# Substitutions in a minibinder against the antitoxin MqsA

The target was the antitoxin MqsA from Alphaproteobacteria.

Target sequence: MTNAGLKEVFGRLGQVQDVDRNQSGSRESLVLRPEGATSAINAIAATRALAQCGITLLRAKRAVEAVIAGGEVTLVLPKVASRDQLVEELAAAGLQGKFLRKRLRITSKSVAKKWVKKVRERAGLTQEQFAVTYGMDLKTLQKYEHGDSIPASSVLSYLQMIEADPEAVKRIRIEG

Starting binder sequence: SEEQEEDNGGKLIDFMQRMYNWYKREKAKMKAEGASEEELAAFLKQFDEVGIEMAKEFEEKLSQ

The predicted pose of the binder on its target:
């Protein structure tokens, strides 16, 4: 089929009456990679999948081009209606999409102390062992677990990584 | 306006979906008729190039 033939087909598709809809969704951070060969990526399908998540056509197109050229892109999508659906649509277009963990927000000392203690207990460590293993000040850890202060956002992020994979974080800290 | 921009974004998204649906049907026909992997890859490349051009033109018409 010629390019002129394709343009004629697409021109007719542009004349179809659209149905208005509003869609809400969550703000997500997404890592994109090719699922297979970059030549197999359907750029239209990929661009559409991203653009429906509240970014412009230009930004979506540039993200897809960047994946094709460089193999991996991280981007923020303001309106993701369904994580699973987006992953499926991206896979159909030849892309792997994986979400970054959302920033943990804790505003209550009571909630924070329970969560910090839970992270440590799941690792199977005393406060002293946990502090040494993960490079935290023991007095600071004790203040968190007594409910005397709420960890700053960067500390919460570090604790989230420990919670998700304590052995990987420990491995990174081991010299050698 | 923000409402008009969101409506136009939705129209563009729907147009791109119709192009992709057409592509899937055409690819299935080509496979059924014995198209080679080379022919299918060439079709994908052509679809992407023409489709992006048409999406840009559609978007420009919406803002006029």
């Amino acid at each position: 089929m010629t390019n002129a033939g394709l343009k004629e087909v697409f021109g007719r598709l542009g004349q179809v009456q659209d149905v208005d809809r509003n869609q809400s969704g969550s703000r997500e951070s997404l890592v994109l990679r090719p699922e297979g060969a970059t030549s197999a990526i359907n750029a239209i399908a990929a661009t559409r999948a991203l653009a429906q998540c509240g970014i412009t056509l230009l930004r979506a197109k540039r993200a897809v081009e960047a994946v094709i050229a460089g193999g991996e892109v991280t981007l923020v999508l303001p309106k993701v209606a369904s994580r699973d659906q987006l992953v499926e649509e991206l896979a159909a277009a030849g892309l792997q999409g994986k979400f970054l963990r959302k920033r943990l927000r804790i505003t209550s000392k009571s909630v924070a102390k329970k969560w910090v203690k839970k992270v440590r207990e799941r690792a199977g460590l005393t406060q002293e062992q946990f502090a040494v293993t993960y490079g935290m000040d023991l007095k600071t850890l004790q203040k968190y677990e007594h409910g005397d202060s709420i960890p700053a956002s960067s500390v919460l992020s570090y604790l989230q990584m420990i919670e998700a994979d304590p052995e990987a974080v420990k491995r990174i800290r081991i010299e050698g | 306006s923000e409402e008009q921009e969101e409506d136009n974004g939705g129209k563009l998204i729907d147009f791109m979906q119709r192009m992709y649906n057409w592509y899937k049907r055409e690819k299935a026909k080509m496979k059924a008729e014995g198209a080679s992997e080379e022919e299918l890859a060439a079709f994908l490349k052509q679809f992407d190039e023409v489709g992006i051009e048409m999406a840009k033109e559609f978007e420009e018409k919406l803002s006029q």

All structures and changes in binding described here were predicted by computation, and none was measured.

## 1. Q46K

Gln46, in the binder's second helix, hydrogen-bonded to the target's Asn3 and Met1 backbone and rested against its Leu6. The prediction marked Q46K as probably a better binder.

Lys46 kept the backbone bond and lay against target Asn3 and Leu6, so the hydrogen bond to Asn3 appeared dispensable. Lysine's long hydrocarbon stem may have suited this surface. The design became the parent sequence, on which further substitutions were made.

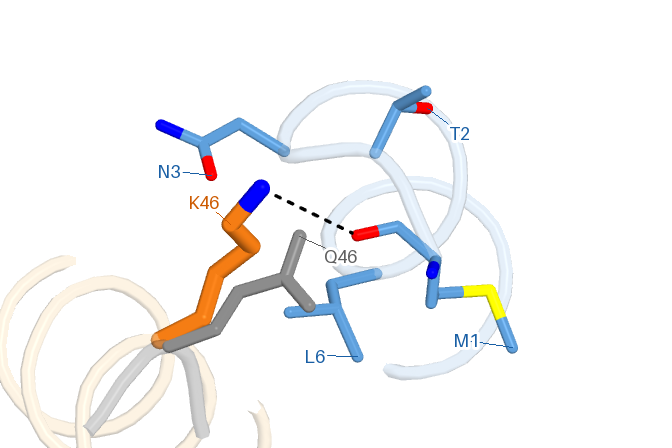
Q46K beside target Met1, Asn3 and Leu6, with the old side chain in gray, the new one in orange and target residues in blue. The close-ups each come from a single predicted structure, whose polar contacts are dashed; the description keeps to bonds found in a majority of the models.

## 2. A55V

Ala55, in the binder's second helix, only grazed target Leu57. Predicted affinity for the A55V variant went down.

Valine brushed target Ile44 and Leu57, while binder Ile52 lost its contact with target Lys61, and binder Glu59 its contact with target Leu57. The substitution may have disturbed its neighbors while adding little packing of its own.

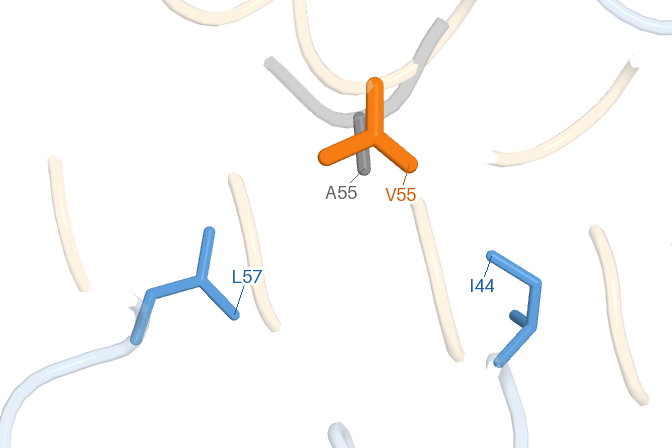
A55V beside target Ile44 and Leu57.

## 3. E59R

Glu59, near the end of the binder's second helix, lay against target Leu57. E59R was predicted to render the binder far less potent at binding than the parent sequence.

The variant could not be placed reliably on the target. Charge reversal near target Lys61 was one possible cause, but there were no dependable contacts to confirm it.

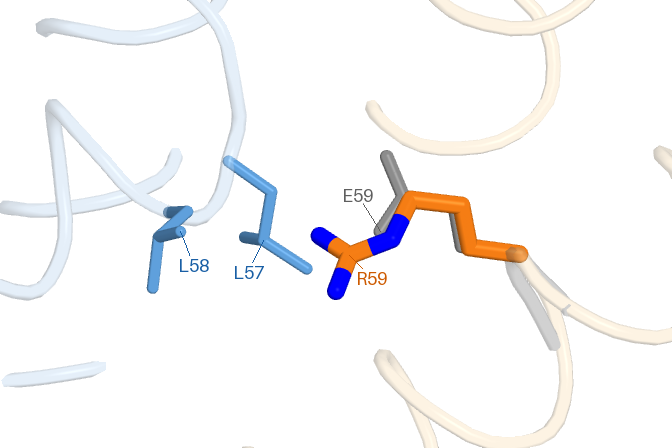
E59R laid onto the parent's pose, with target Leu57 and Leu58.

## 4. Y23L

Tyr23, in the binder's first helix, made only glancing contact with target Asn42. In the Y23L variant, the modelled association with the target was far weaker than in the parent sequence.

No convincing binding arrangement emerged. So slight a contact did not explain the loss, although the ring may have supported the binder's own fold.

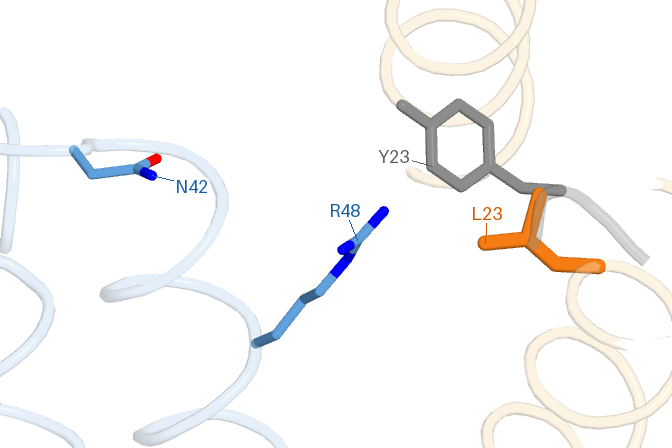
Y23L beside target Asn42 and Arg48.

## 5. I52S+K56E

In the binder's second helix, Ile52 packed against target Ile44 and Lys61, while Lys56 scarcely reached target Leu57. I52S+K56E came out of the calculation as probably a much worse binder.

Its position on the target was uncertain. Serine would offer less hydrophobic surface and glutamate would reverse a charge, but their effects could not be separated.

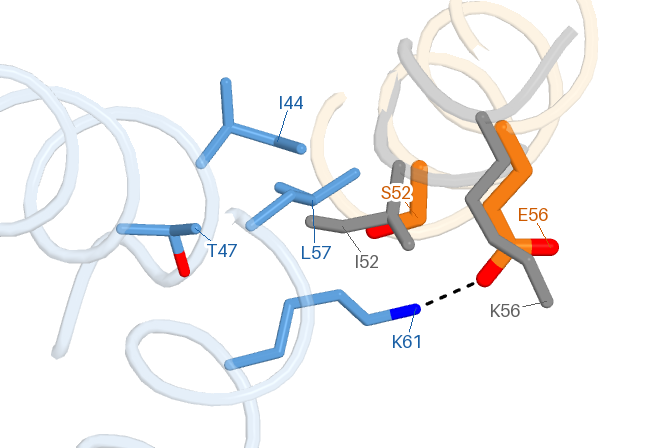
I52S+K56E beside target Ile44, Thr47, Leu57 and Lys61.

## 6. D48N

Asp48, in the binder's second helix, touched target Asn42 and Ala43 and hydrogen-bonded to the backbone of Ala43 and Ile44. Predicted affinity for the D48N variant rose sharply.

Asn48 kept the packing and bonded to the backbone of target Ile41 and Ala43. Aspartate's side chain normally only accepts hydrogen bonds, whereas asparagine's also donates them, which probably suited a backbone presenting both NH and carbonyl groups. A neutral amide is also less costly to bury. Farther away, binder Lys11, Asp14 and Trp22 gained contacts with target Val16, Val19 and Leu13, respectively. D48N joined Q46K in the parent sequence.

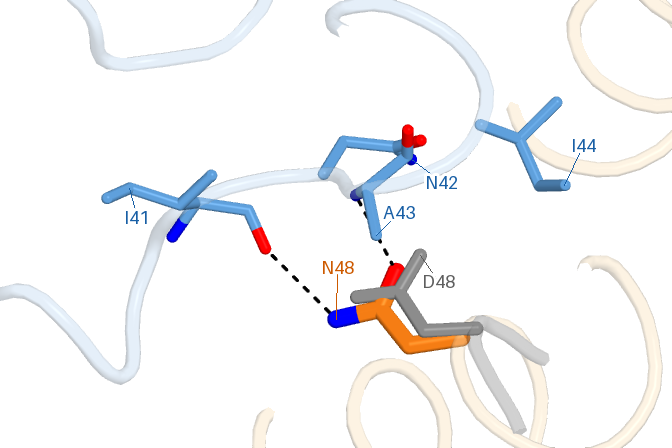
D48N beside target Ile41, Asn42, Ala43 and Ile44.

## 7. I13L

Ile13, in the binder's first helix, sat against target Arg48, Ala51 and Gln52. I13L was expected to leave the binder about as potent at binding as the parent sequence.

Leucine retained those partners, reached target Arg21 and added a backbone hydrogen bond with Arg48. The site seemed to accept either isomer, and the extra contacts brought no clear advantage. The parent kept isoleucine.

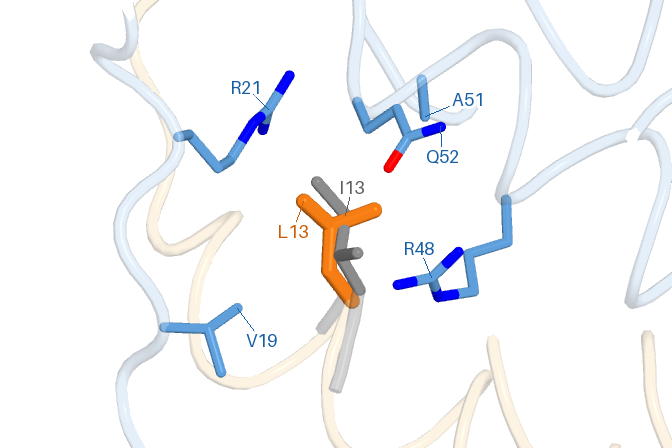
I13L beside target Arg21, Arg48, Ala51 and Gln52.

## 8. L44Q

Leu44, in the binder's second helix, covered target Ala40, Ile41 and Asn42. In the L44Q variant, computed binding was much weaker than in the parent sequence.

The prediction settled on no trustworthy complex. Leucine may have sheltered the nearby hydrogen bonds of binder Asn48 from water, a role for which polar glutamine would be poorly suited.

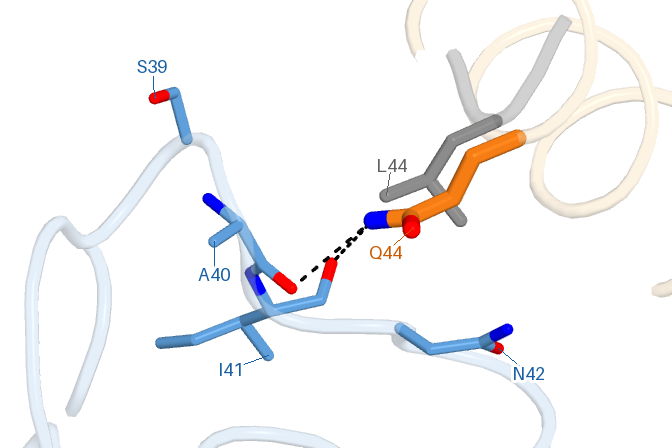
L44Q beside target Ser39, Ala40, Ile41 and Asn42.

## 9. Y20H

Tyr20, in the binder's first helix, leaned on target Asn42 and Ala45. Y20H was, by prediction, probably a far poorer binder.

Histidine touched only target Ala45. Binder Met19 also lost contact with target Ile44, and binder Phe47 with target Asn42, suggesting that the smaller, more polar ring loosened the surrounding cluster.

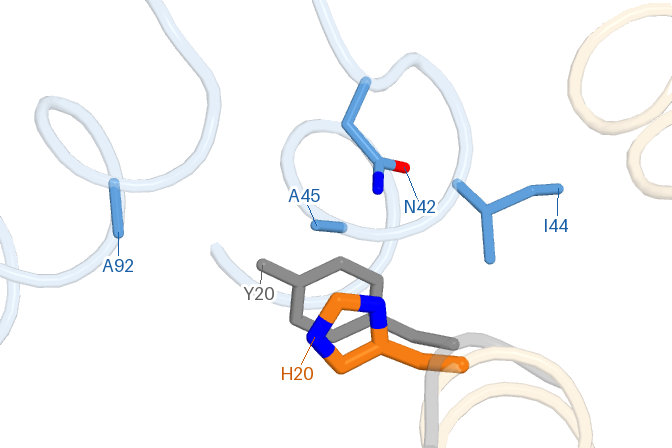
Y20H beside target Asn42, Ile44, Ala45 and Ala92.

## 10. F47P+E53R

In the binder's second helix, Phe47 nestled against target Phe10, Asn42 and Ile44, and Glu53 formed a salt bridge with target Lys7. F47P+E53R was predicted to make the binder much less potent at binding than the parent sequence.

No reliable placement was found. Proline would remove the aromatic ring and could break the helix, while arginine would face a like charge. Either or both could have been responsible.

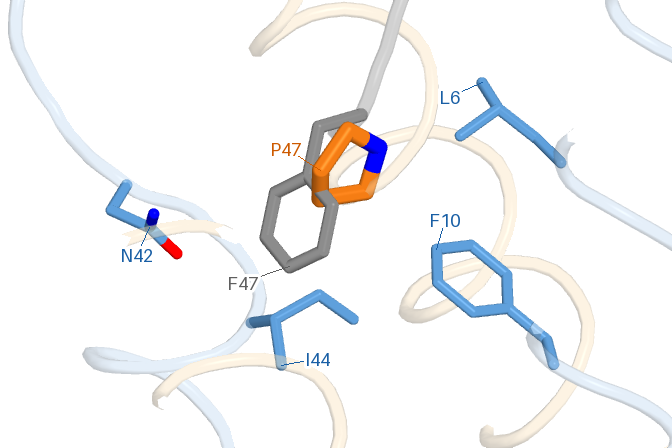
F47P laid onto the parent's pose, with target Leu6, Phe10, Asn42 and Ile44.

## 11. F15Q

Phe15, in the binder's first helix, contacted target Phe10, Leu13 and Gly14. In the F15Q variant, the predicted hold on the target was far weaker than in the parent sequence.

The bound arrangement was left unresolved. This parent apparently depended on the ring's packing against a nonpolar patch, which glutamine could not replace.

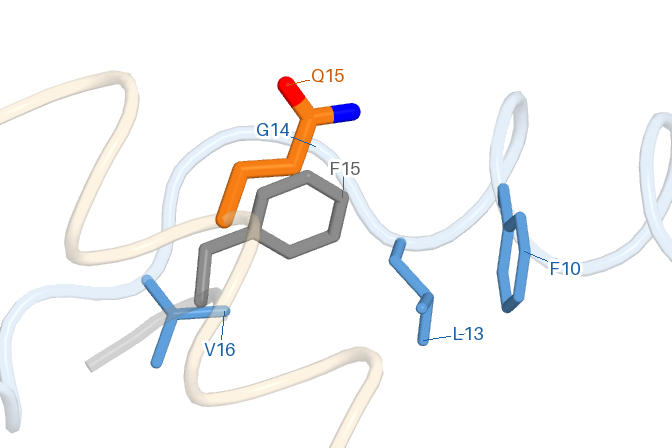
F15Q beside target Phe10, Leu13, Gly14 and Val16.

## 12. D7K+G9M

Early in the binder's first helix, Asp7 formed a salt bridge with target Arg21, while Gly9 had no consistent partner. The calculation rated D7K+G9M as probably a better binder.

Lys7 formed a salt bridge with target Asp18, and Met9 lay against target Arg21. Binder Lys11, Ile13 and Asp14 also gained contacts along that target loop, although some contacts elsewhere were lost. Charge pairing, added packing and a steadier helix without glycine were all plausible contributors, and neither substitution was tested alone. Both entered the parent sequence.

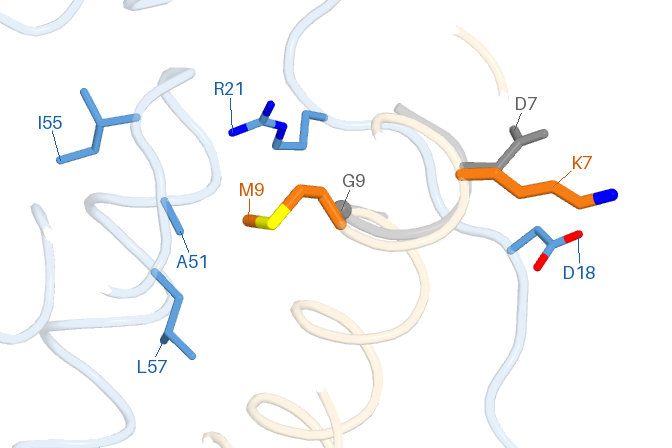
D7K+G9M with target Asp18, Arg21, Ala51, Ile55 and Leu57.

## 13. M16V+V50A

Met16, in the binder's first helix, reached target Ile44, Thr47, Arg48 and Leu57. Val50, in the second, met target Asn3, Leu6, Lys7 and Phe10. Predicted affinity for the M16V+V50A variant fell steeply.

Binder Val16 no longer reached target Thr47, and binder Ala50 retained only target Leu6. Shortening two central side chains probably left the interface underfilled, though the share of each was unknown.

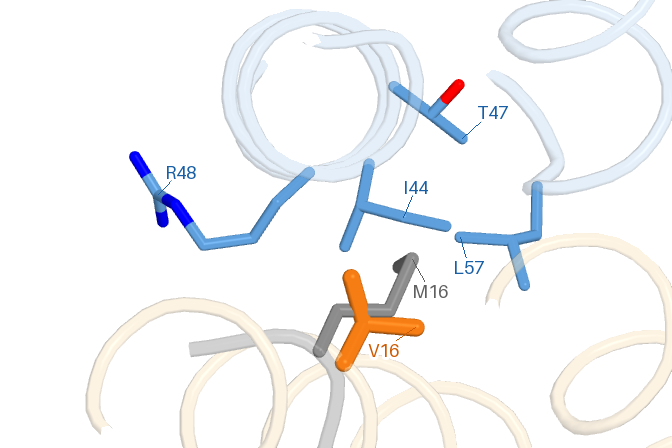
M16V beside target Ile44, Thr47, Arg48 and Leu57.

## 14. F15Q

This substitution was repeated in the parent carrying D7K+G9M, where binder Phe15 touched target Phe10, Leu13 and Val16. Here F15Q left the binder's predicted binding potency about equal to that of the parent sequence.

Gln15 touched only target Val16. The contrast with design 11 suggested that the added contacts along the target loop had made the ring less necessary: a substitution's cost can depend on the rest of the sequence. The parent retained phenylalanine.

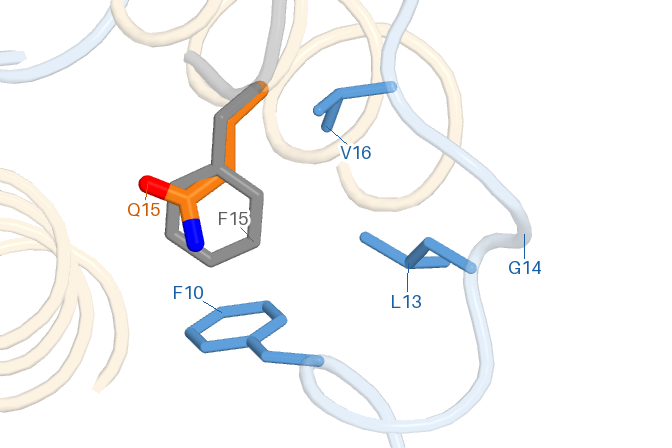
F15Q with target Phe10, Leu13, Gly14 and Val16.

## 15. F58I

Phe58, late in the binder's second helix, rested on target Val16. F58I was computed to be probably a neutral change.

Isoleucine made no persistent contact with the target, which implied that this peripheral packing contributed little. The substitution was not carried forward.

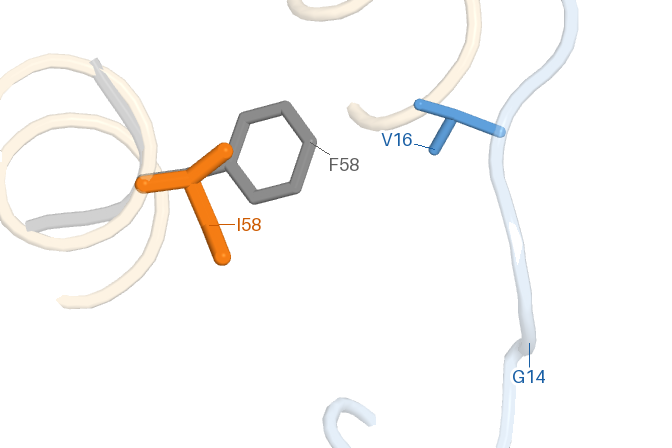
F58I beside target Gly14 and Val16.

## 16. E26P

Glu26, in the binder's first helix, just skimmed target Met1. Predicted affinity for the E26P variant stayed about the same.

Proline found no steady partner, and the other contacts were unchanged. Although proline usually strains a helix, any distortion here may have been too peripheral to matter. The parent kept glutamate.

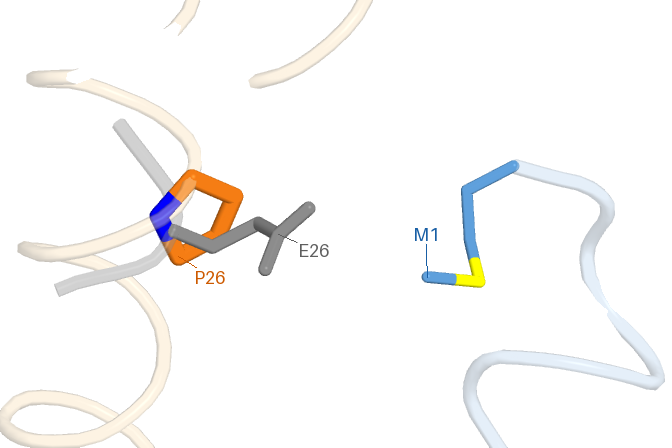
E26P beside target Met1.

## 17. F15K+F47G

Binder Phe15 and Phe47 approached target Phe10 from different helices. The former also touched target Leu13 and Val16, and the latter target Asn42 and Ile44. F15K+F47G was expected to render the binder far less potent at binding than the parent sequence.

No credible complex was obtained. The tolerance of glutamine in design 14 cast suspicion on F47G, but lysine was a different replacement, and losing both rings together may have mattered.

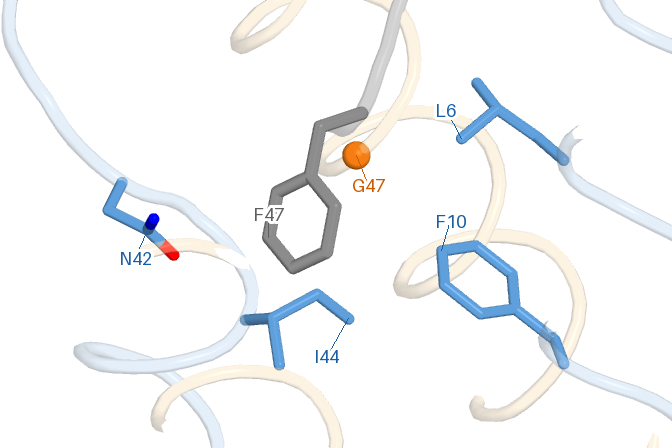
F47G laid onto the parent's pose, with target Leu6, Phe10, Asn42 and Ile44.

## 18. A55I

Binder Ala55 still made only marginal contact with target Leu57. In the A55I variant, modelled binding was about as strong as in the parent sequence.

Isoleucine packed against target Ile44, while binder Asn48 lost its packing with target Asn42, perhaps an even trade. The smaller valine had fared worse in an earlier parent, so bulk alone could not explain both results. Alanine was retained.

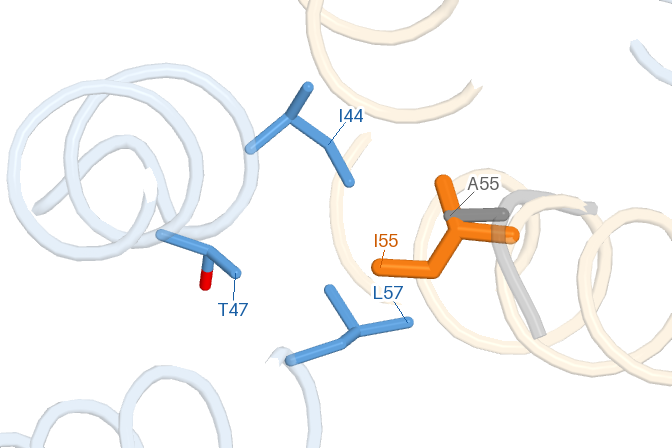
A55I beside target Ile44, Thr47 and Leu57.

## What the predictions favored

The best design was design 12, which carried D7K+G9M+Q46K+D48N and was predicted to bind far better than the starting sequence.

Final binder sequence: SEEQEEKNMGKLIDFMQRMYNWYKREKAKMKAEGASEEELAAFLKKFNEVGIEMAKEFEEKLSQ

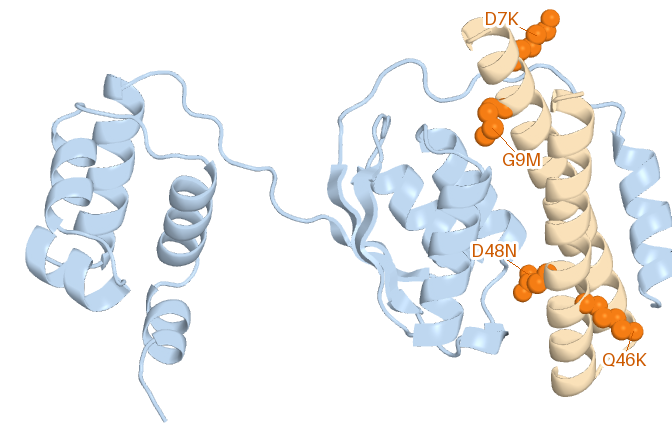
The whole final complex, with the target in pale blue, the binder in pale orange and the side chains of D7K+G9M+Q46K+D48N as orange spheres.

The predictions favored a well-filled hydrophobic center, with binder Met16, Phe47, Val50 and Ile52 covering the surface around target Phe10 and Ile44, although the evidence for these came from paired substitutions. Single substitutions supported leucine at binder position 44, tyrosines at 20 and 23, and glutamate at 59. Phenylalanine was the safer choice at 15, while 13 accepted leucine or isoleucine, and 26 and 58 tolerated the replacements tried.

Around that center, the preferred binder had a neutral amide at 48 to pair with the target backbone, lysine at 46 near the target's N terminus, and lysine at 7 together with methionine at 9 facing target Asp18 and Arg21. The changes to avoid were smaller or more polar side chains in the main packing positions and charge reversal at binder position 59. Combinations placing proline or glycine at 47 also fared badly, and enlarging binder Ala55 offered no predicted gain.